# Reshaping a minibinder against the ribonuclease VapC

What is the target, and what sits on it at the start?

The target is ribonuclease VapC from Archaea, the toxin half of a toxin–antitoxin pair. The binder is a 93-residue helical minibinder. Everything said here about structure and binding is computed; none of it has been measured.

Target sequence: MRCLDSTFLIDLLKGDDAAAAKMRELESLGETVSLPAPCLAEVLLGAHFKGGDLLRDTLDVVARLDVLEVDAAVAGEAGRLGAELLRRGQSLPTTDLLIAAATRLSGQVLVTRDTDFARIPGLAIEGY

Starting binder sequence: SEEEEELMERQVEYAVSQYRKLTPEEREIALAIVREAVRRLRAGEVRAAYELAEEVSREIKPLRPVFRPVHGLIRRGMGLEGLRRLREELERQ

Co-folded model of the target and the binder:
């Protein structure tokens, strides 16, 4: 099962051809597509700021996605990952740690162009 | 490897944490499905176990957080060891 990040959704809503093709591929598989809750917050911030058709389109898209929640278990995992990376001088922002923890614990494949996620052991990553 | 086993353990712990959020009726159903997935894996029916976990994740929304890591464990080839461990933990709940 695949999990989207914020950049993928932004690219999709802007009409990026690679994102659109990837989304059609995922939909043809009939699998539920997921979105980490931190990514939902980022995308909705931009959508609410602009309003209008972008807000409506964004709400329509995210309503079809399975939101990966951030509970205490996910937050704890993000803290463990963050400490490990910090000891190696490779720290990531907390939002990226939360995205990675939710995705990895749920056994999802993260669809992203952000190469920084490769620092996280056991996180399956797919480009577009 | 040690890294693969550690990730499996964390995914099992996460699935247990999500199971604890279920109603008693949902827990009974979830445990029955985990037992069936283990049975299929022991019989060498890896694809059928994978399809069971995928179907549950798609069709039974309250169980989805428990079965996302199950689906991932089977995909990674850690299904039998991971799901035996999950079954044992759920039976203790």
């Amino acid at each position: 099962m695949r999990c989207l990040d914020s950049t993928f959704l932004i690219d999709l809503l802007k009409g990026d051809d690679a994102a659109a093709a990837k989304m059609r591929e995922l939909e043809s598989l009939g699998e539920t597509v997921s979105l980490p809750a931190p990514c939902l917050a980022e995308v909705l911030l931009g959508a609410h700021f602009k309003g209008g058709d972008l807000l409506r389109d964004t709400l329509d898209v995210v309503a079809r996605l399975d939101v990966l929640e951030v509970d205490a278990a996910v937050a704890g995992e993000a803290g463990r990952l963050g400490a490990e990376l910090l000891r190696r001088g490779q720290s990531l922002p907390t939002t990226d740690l939360l995205i990675a923890a939710a995705t990895r614990l749920s056994g999802q494949v993260l669809v992203t162009r952000d190469t920084d996620f490769a620092r996280i052991p056991g996180l399956a990553i797919e480009g577009y | 490897s040690e890294e693969e086993e550690e990730l499996m353990e964390r995914q099992v712990e996460y699935a247990v944490s999500q199971y604890r959020k279920l109603t008693p009726e949902e827990r009974e159903i979830a445990l029955a499905i985990v037992r069936e997935a283990v049975r299929r894996l022991r019989a060498g029916e890896v694809r059928a176990a994978y399809e069971l976990a995928e179907e549950v994740s798609r069709e039974i929304k309250p169980l989805r957080p428990v079965f996302r890591p199950v689906h991932g464990l089977i995909r990674r080839g850690m299904g039998l060891e991971g799901l035996r461990r999950l079954r044992e933990e759920l039976e203790r709940q």

How does the starting design sit? Helices 1 and 4 carry most of the interface, with a smaller contribution from helix 3. On helix 1, the binder's Leu7 packs against the target's Arg104 and Gly122, while Arg10 forms a salt bridge with Glu77 despite having Arg80 and Arg104 nearby. Gln11 hydrogen-bonds to the backbone of Arg104 and packs on Leu105. Tyr14 covers Ala73, Val74 and Leu105, and Gln18 and Lys21 both reach Asp71. On helix 3, Ser57 rests on Met1. On helix 4, Arg64 and Arg68 both pair with Asp66, and Arg68 also packs on Met1, Leu68 and Ser106. Nearby, Pro69 touches Ser106, His71 touches Met1, and Arg75 hydrogen-bonds to the backbone of Gly107.

This design is the first parent sequence. Each candidate below is compared with the parent sequence of its moment, and replaces it only if predicted to bind better.

## Arginine in place of Lys21, alanine in place of Ser57, lysine in place of Arg64

Tell me whether arginine in place of Lys21, alanine in place of Ser57 and lysine in place of Arg64, made together, affect how the binder binds the target.

Prediction: They seem to: binding weakens, and the parent sequence stays. Both charge swaps keep their salt bridges, Arg21 with the target's Asp71 and Lys64 with Asp66. The clear loss is on helix 3, where Ala57 no longer holds the contact Ser57 made with Met1. That may contribute, but the three mutations are not separated.

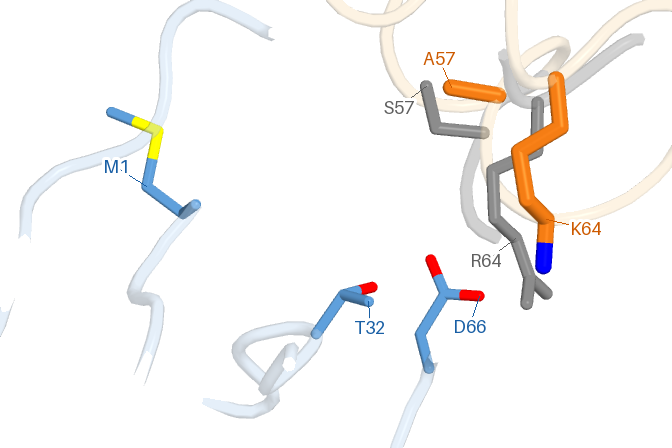
Close-up of lysine in place of Arg64 and alanine in place of Ser57, old side chains gray, new ones orange, and target residues Met1, Thr32 and Asp66 blue. Throughout, dashed lines are the polar contacts of just the one model drawn; some don't hold up in repeat predictions, and the text doesn't count them.

## Phenylalanine in place of Tyr14

We are trying to decide which designs to keep, so should the binder with phenylalanine in place of Tyr14 bind the target worse than the parent sequence?

Prediction: No, about the same, so the parent sequence is kept. On helix 1, Phe14 packs on the target's Ala73, Val74 and Leu105 just as Tyr14 did. The likely reading is that the aromatic ring matters here and the hydroxyl adds little.

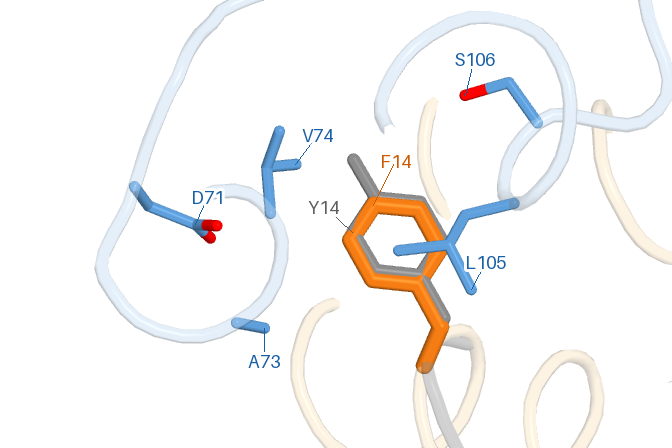
Close-up of phenylalanine in place of Tyr14, with target residues Asp71, Ala73, Val74, Leu105 and Ser106.

## Proline in place of Leu7, arginine in place of Tyr14, threonine in place of Arg58

Do proline in place of Leu7, arginine in place of Tyr14 and threonine in place of Arg58 together reduce the binder's affinity for the target?

Prediction: Yes, affinity seems to fall by a large margin, and the parent sequence stays. The model finds no reliable placement for this candidate, so its new contacts cannot be read. At stake are Leu7's packing on the target's Arg104 and Gly122 and Tyr14's on Ala73, Val74 and Leu105; Arg58, on helix 3, only grazed Gly30 and Thr32. Proline tends to disrupt helices, a plausible part of the damage, though the trio cannot be divided.

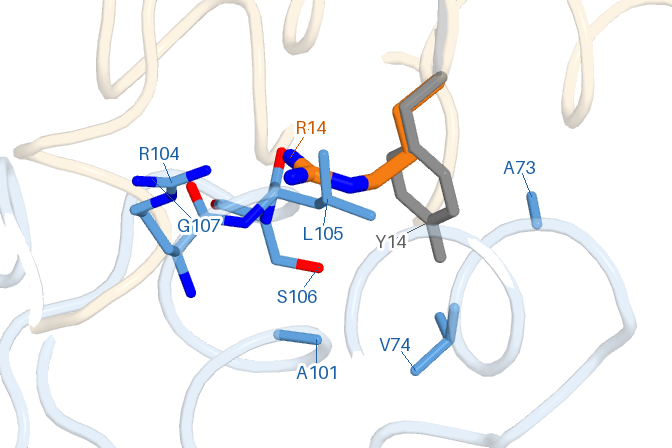
Close-up of arginine in place of Tyr14, laid onto the earlier design's pose, with target residues Ala73, Val74, Ala101, Arg104, Leu105, Ser106 and Gly107.

## Serine in place of Arg64, asparagine in place of Arg68, glutamate in place of Pro69

Do serine in place of Arg64, asparagine in place of Arg68 and glutamate in place of Pro69 improve binding, or are they a liability?

Prediction: They are a serious liability, and the parent sequence stays. All three sit on helix 4. Arg64 and Arg68 each had a salt bridge with the target's Asp66, and Pro69 packed on Ser106. The candidate's own pose is too uncertain to interpret. Removing two positive charges facing Asp66 while adding a negative one probably hurts, but the share of each mutation is unknown.

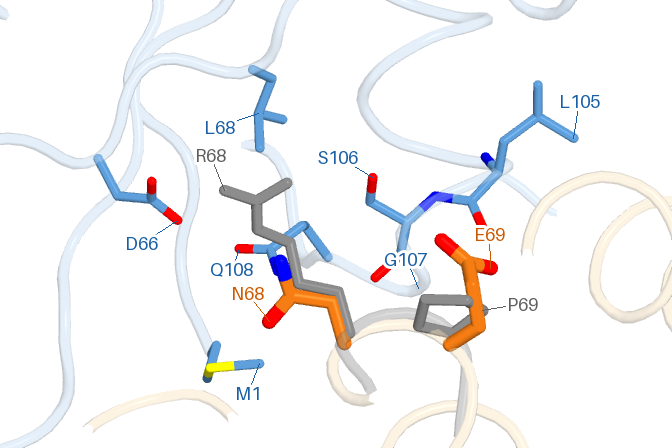
Close-up of asparagine in place of Arg68 and glutamate in place of Pro69, laid onto the earlier design's pose, with target residues Met1, Asp66, Leu68, Leu105, Ser106, Gly107 and Gln108.

## Isoleucine in place of Arg58, isoleucine in place of Arg68, asparagine in place of Arg75

Tell me whether isoleucine in place of Arg58, isoleucine in place of Arg68 and asparagine in place of Arg75 affect how the binder binds the target.

Prediction: They seem to: binding weakens greatly, and the parent sequence stays. Again the computed pose cannot be trusted. In the parent sequence, Arg68 pairs with the target's Asp66, and Arg75, further along helix 4, hydrogen-bonds to the backbone of Gly107; Arg58 has only slight contact. Isoleucine cannot replace a salt bridge, which may be one cause among the three.

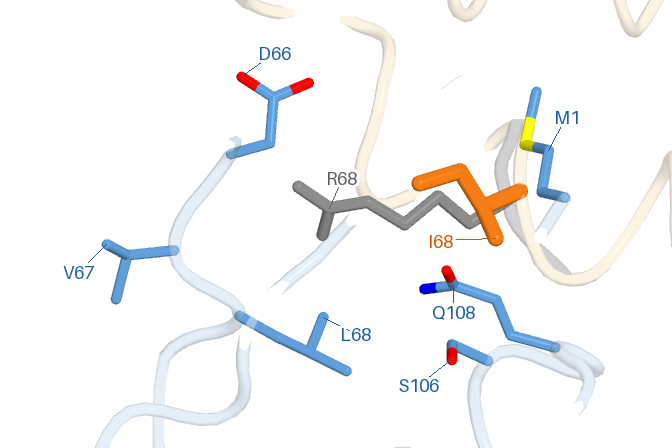
Close-up of isoleucine in place of Arg68, with target residues Met1, Asp66, Val67, Leu68, Ser106 and Gln108.

## Leucine in place of Ser57

We are trying to decide which designs to keep: should the binder with leucine in place of Ser57 bind the target worse than the parent sequence?

Prediction: No, it should bind better, and it becomes the new parent sequence. Position 57, on helix 3, packs on the target's Met1 before and after. Leucine is larger and more hydrophobic than serine, so it probably suits the methionine side chain better.

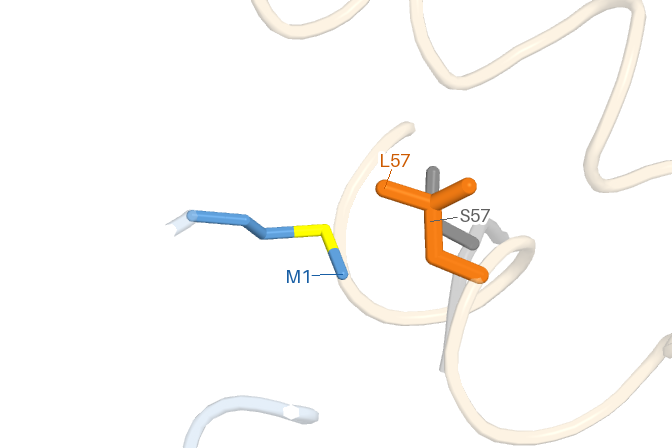
Close-up of leucine in place of Ser57, with target residue Met1.

## Methionine in place of Arg68

Does methionine in place of Arg68 reduce the binder's affinity for the target?

Prediction: Yes, affinity seems to decrease, and the parent sequence stays. Met68 still packs on the target's Leu68 and Ser106 and gains Met1, but the salt bridge between Arg68 and Asp66 is gone. Elsewhere Pro69 picks up packing on Ser106 and Tyr14 loses Val74. The likely lesson is that greasy contact alone does not repay the lost polar partner for Asp66.

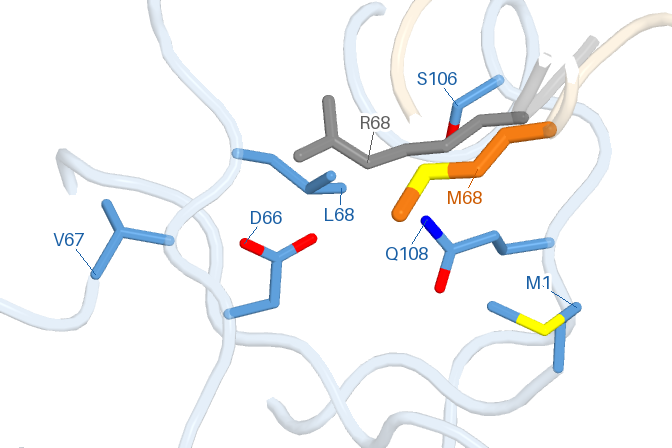
Close-up of methionine in place of Arg68, with target residues Met1, Asp66, Val67, Leu68, Ser106 and Gln108.

## Asparagine in place of Gln18, aspartate in place of Glu54, glutamine in place of Arg75

Do asparagine in place of Gln18, aspartate in place of Glu54 and glutamine in place of Arg75 improve binding, or are they a liability?

Prediction: They are a liability, and the parent sequence stays. Two hydrogen bonds disappear: Gln18's to the target's Asp71, and Arg75's to the backbone of Gly107. Asn18 and Gln75 make only glancing contacts instead. Asp54 remains near the like-charged Glu31, although the binder's Tyr50 gains a hydrogen bond to that glutamate. Asparagine and glutamine are shorter than the residues they replace, which may explain the lost reach.

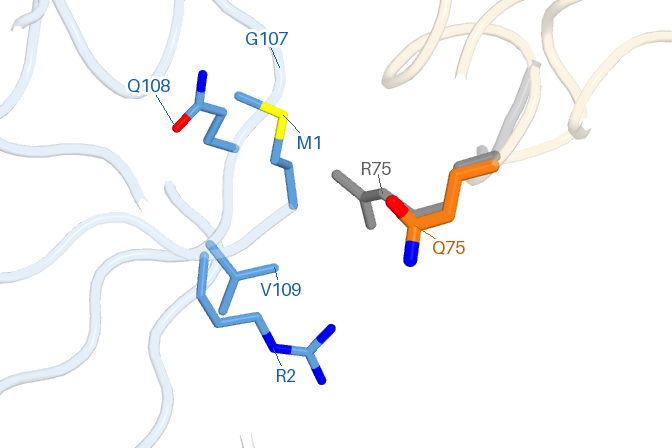
Close-up of glutamine in place of Arg75, with target residues Met1, Arg2, Gly107, Gln108 and Val109.

## Lysine in place of Gln11

Tell me whether lysine in place of Gln11 affects how the binder binds the target.

Prediction: It seems to: binding weakens by a large margin, and the parent sequence stays. Gln11, on helix 1, hydrogen-bonds to the backbone of the target's Arg104 and packs on Leu105. Lys11 keeps only the packing, and Leu7 loses its contact with Gly122. A positive charge placed close to Arg104 is probably unwelcome too.

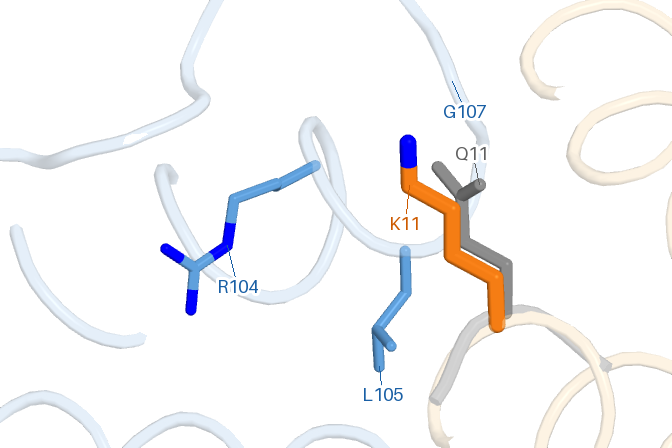
Close-up of lysine in place of Gln11, with target residues Arg104, Leu105 and Gly107.

## Phenylalanine in place of Tyr14, valine in place of Ile33, glutamine in place of Arg76

We are trying to decide which designs to keep: should phenylalanine in place of Tyr14, valine in place of Ile33 and glutamine in place of Arg76 make the binder bind worse than the parent sequence?

Prediction: No, it should bind better, and this candidate becomes the parent sequence. The contacts do not say why. Phe14 repeats Tyr14's packing on the target's Ala73, Val74 and Leu105, position 33 on helix 2 touches nothing steadily, and Gln76 on helix 4 just brushes Gly107. Leu7 even loses Gly122. The gain belongs to the set, not to any one member.

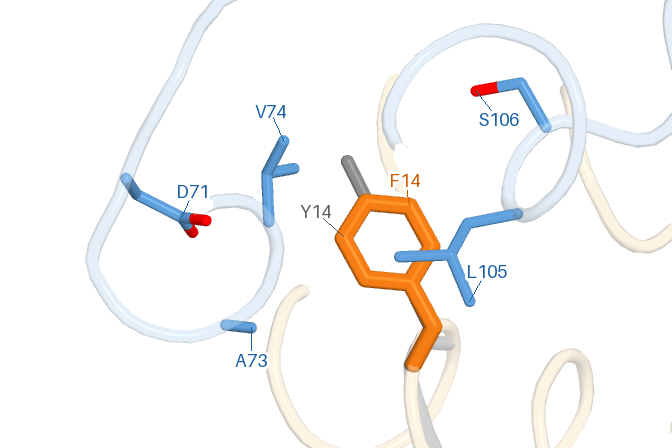
Close-up of phenylalanine in place of Tyr14, with target residues Asp71, Ala73, Val74, Leu105 and Ser106.

## Arginine in place of Gln11, arginine in place of Ser17, leucine in place of Pro69

Do arginine in place of Gln11, arginine in place of Ser17 and leucine in place of Pro69 reduce the binder's affinity for the target?

Prediction: Yes, affinity seems to decrease, and the parent sequence stays. Locally the contacts look richer: Arg11 hydrogen-bonds to the backbones of the target's Arg104 and Gly122, Arg17 packs on Ala73, and Leu69 forms a backbone-to-backbone hydrogen bond with Ser106. Elsewhere, Gln18 loses Asp71, Arg64 loses its salt bridge with Asp66, and Arg75 loses the Gly107 backbone. Those losses probably outweigh the gains.

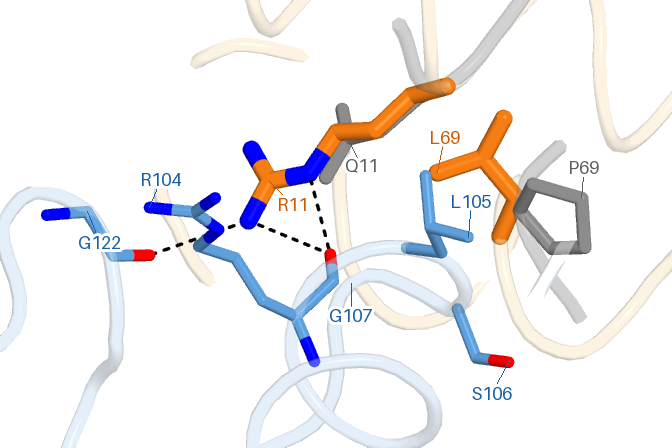
Close-up of arginine in place of Gln11 and leucine in place of Pro69, with target residues Arg104, Leu105, Ser106, Gly107 and Gly122.

## Glutamine in place of Leu57

Does glutamine in place of Leu57 improve binding, or is it a liability?

Prediction: Neither; it is neutral, and the parent sequence stays. Gln57 drops the packing that Leu57 had on the target's Met1, yet the expected binding holds. This contact therefore seems helpful at most, not essential, and the contacts do not show what compensates.

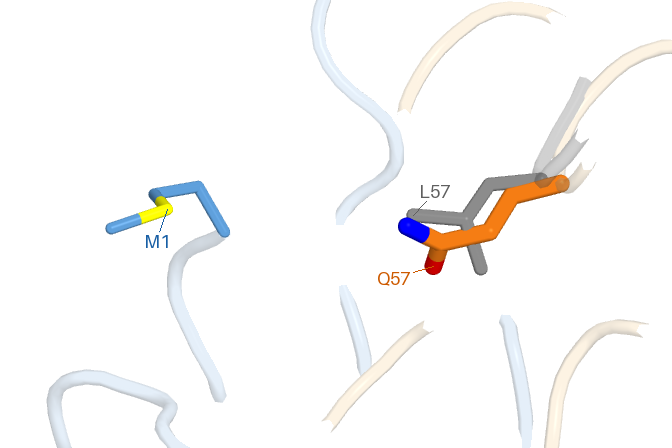
Close-up of glutamine in place of Leu57, with target residue Met1.

## Methionine in place of Arg40, isoleucine in place of Leu57, tyrosine in place of Arg68

Tell me whether methionine in place of Arg40, isoleucine in place of Leu57 and tyrosine in place of Arg68 affect how the binder binds the target.

Prediction: They seem to: binding improves, and this candidate becomes the parent sequence. Tyr68 gives up Arg68's salt bridge but hydrogen-bonds to the target's Ser34 and Asp66 and packs on Met1, Asp66, Leu68, Ser106 and Gln108. Ile57 still packs on Met1, and position 40, on helix 2, has no steady contact. Glu6 also gains a salt bridge with Arg80, and Glu54 packs on Met1. Tyrosine's mix of aromatic surface and polar group is the likeliest contributor, though it was not tested alone.

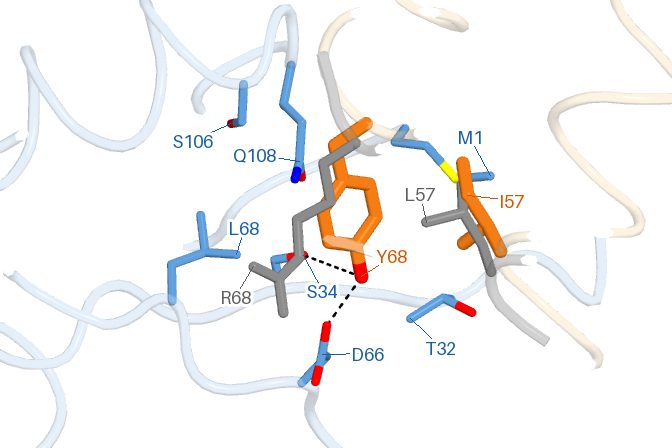
Close-up of tyrosine in place of Arg68 and isoleucine in place of Leu57, with target residues Met1, Thr32, Ser34, Asp66, Leu68, Ser106 and Gln108.

## Aspartate in place of Gln11, valine in place of Phe14, aspartate in place of Ile57

We are trying to decide which designs to keep: should aspartate in place of Gln11, valine in place of Phe14 and aspartate in place of Ile57 make the binder bind worse than the parent sequence?

Prediction: Yes, far worse, and the parent sequence stays. No dependable pose emerges. The mutations put at risk Gln11's hydrogen bond to the target's Arg104 backbone, Phe14's packing on Ala73, Val74 and Leu105, and Ile57's on Met1. Valine is smaller than phenylalanine and has no ring, and aspartate is a poor match for greasy neighbors; either could contribute.

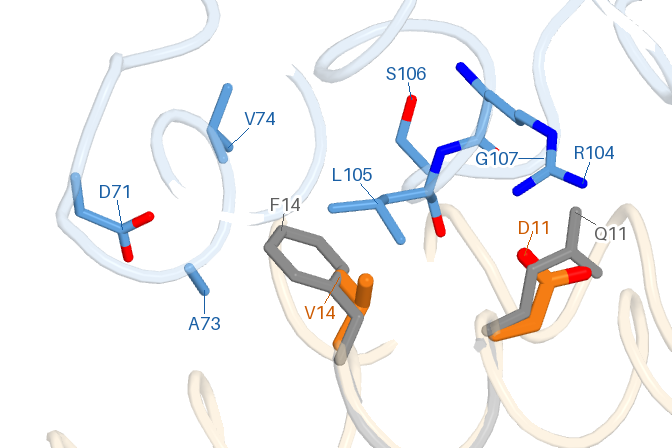
Close-up of valine in place of Phe14 and aspartate in place of Gln11, laid onto the earlier design's pose, with target residues Asp71, Ala73, Val74, Arg104, Leu105, Ser106 and Gly107.

## Tryptophan in place of Leu7

Does tryptophan in place of Leu7 reduce the binder's affinity for the target?

Prediction: Yes, affinity seems to drop sharply, and the parent sequence stays. Leu7, near the start of helix 1, packs on the target's Arg104 and Gly122. With tryptophan the model cannot settle the interface, so its contacts are unknown. Tryptophan is much bulkier than leucine, and the space may simply be too small.

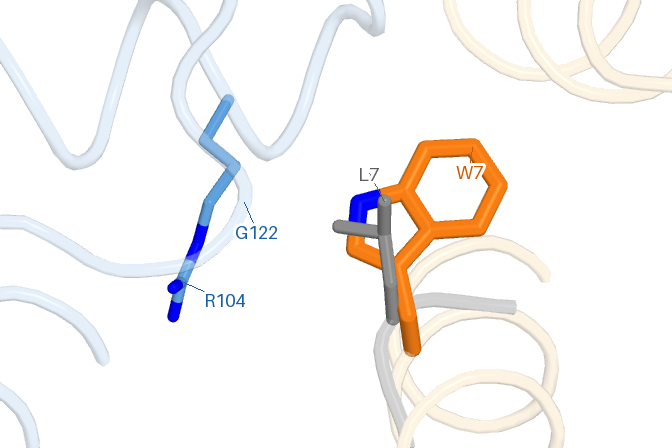
Close-up of tryptophan in place of Leu7, with target residues Arg104 and Gly122.

## Glutamate in place of Arg64

Does glutamate in place of Arg64 improve binding, or is it a liability?

Prediction: It is a severe liability, and the parent sequence stays. Arg64's salt bridge with the target's Asp66 becomes a meeting of two negative charges, which most likely repel. Other contacts shift as well: Glu6 loses its salt bridge with Arg80, and Tyr68 loses its hydrogen bond to Ser34.

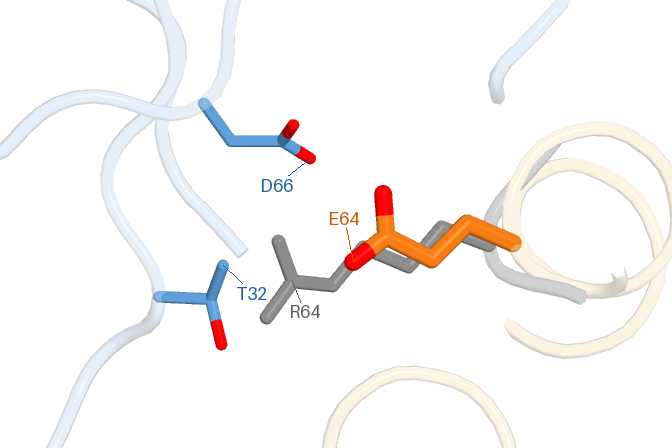
Close-up of glutamate in place of Arg64, with target residues Thr32 and Asp66.

## Lysine in place of Glu6, glutamate in place of Arg64, phenylalanine in place of Tyr68

Tell me whether lysine in place of Glu6, glutamate in place of Arg64 and phenylalanine in place of Tyr68 affect how the binder binds the target.

Prediction: They seem to: binding weakens greatly, and the parent sequence stays. Glu6 had salt bridges with the target's Arg80 and Arg104, Arg64 had one with Asp66, and Tyr68 hydrogen-bonded to Ser34 and Asp66. The new pose is not reliable enough to read. Glutamate at 64 was already very damaging alone, so the other two mutations cannot be judged from this result.

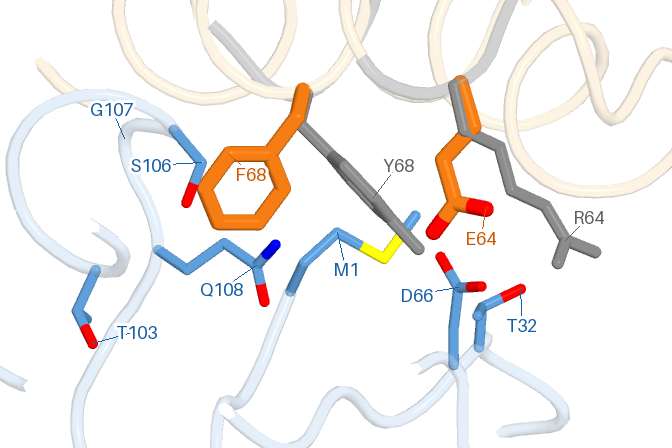
Close-up of phenylalanine in place of Tyr68 and glutamate in place of Arg64, laid onto the earlier design's pose, with target residues Met1, Thr32, Asp66, Thr103, Ser106, Gly107 and Gln108.

## The best design

Which design comes out on top? It is the parent sequence set by the methionine 40, isoleucine 57 and tyrosine 68 candidate, which also carries phenylalanine 14, valine 33 and glutamine 76. Its predicted binding is far better than the starting design's.

Final binder sequence: SEEEEELMERQVEFAVSQYRKLTPEEREIALAVVREAVRMLRAGEVRAAYELAEEVIREIKPLRPVFYPVHGLIRQGMGLEGLRRLREELERQ

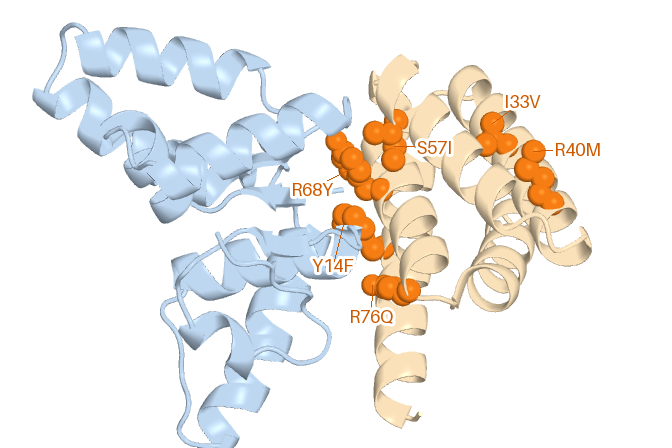
The whole final complex, target pale blue and binder pale orange, with side chains that differ from the start shown as orange spheres.

## What this target wants from a binder

Which positions carry the interface, and what does each need? The predictions favor a positive charge at binder position 64, facing the target's Asp66; glutamate there is the clearest thing to avoid. At position 68 they favor tyrosine, which combines packing with hydrogen bonds to Ser34 and Asp66, although its gain came in company. Methionine there, tested alone, is worse than arginine.

On helix 1, they favor leucine at position 7 over bulky tryptophan, and glutamine at position 11, where lysine alone is very costly. An aromatic ring suits position 14, with or without the hydroxyl. Keeping Gln18 near Asp71 and Arg75 near the Gly107 backbone looks prudent, but their replacements were only tested in groups.

At position 57, leucine beats serine beside Met1, yet glutamine matches leucine, so a greasy side chain is a modest preference there, not a requirement. Finally, the gains that came with changes at positions 33, 40 and 76 remain unassigned: none of these makes a firm contact with the target, and none was tested alone.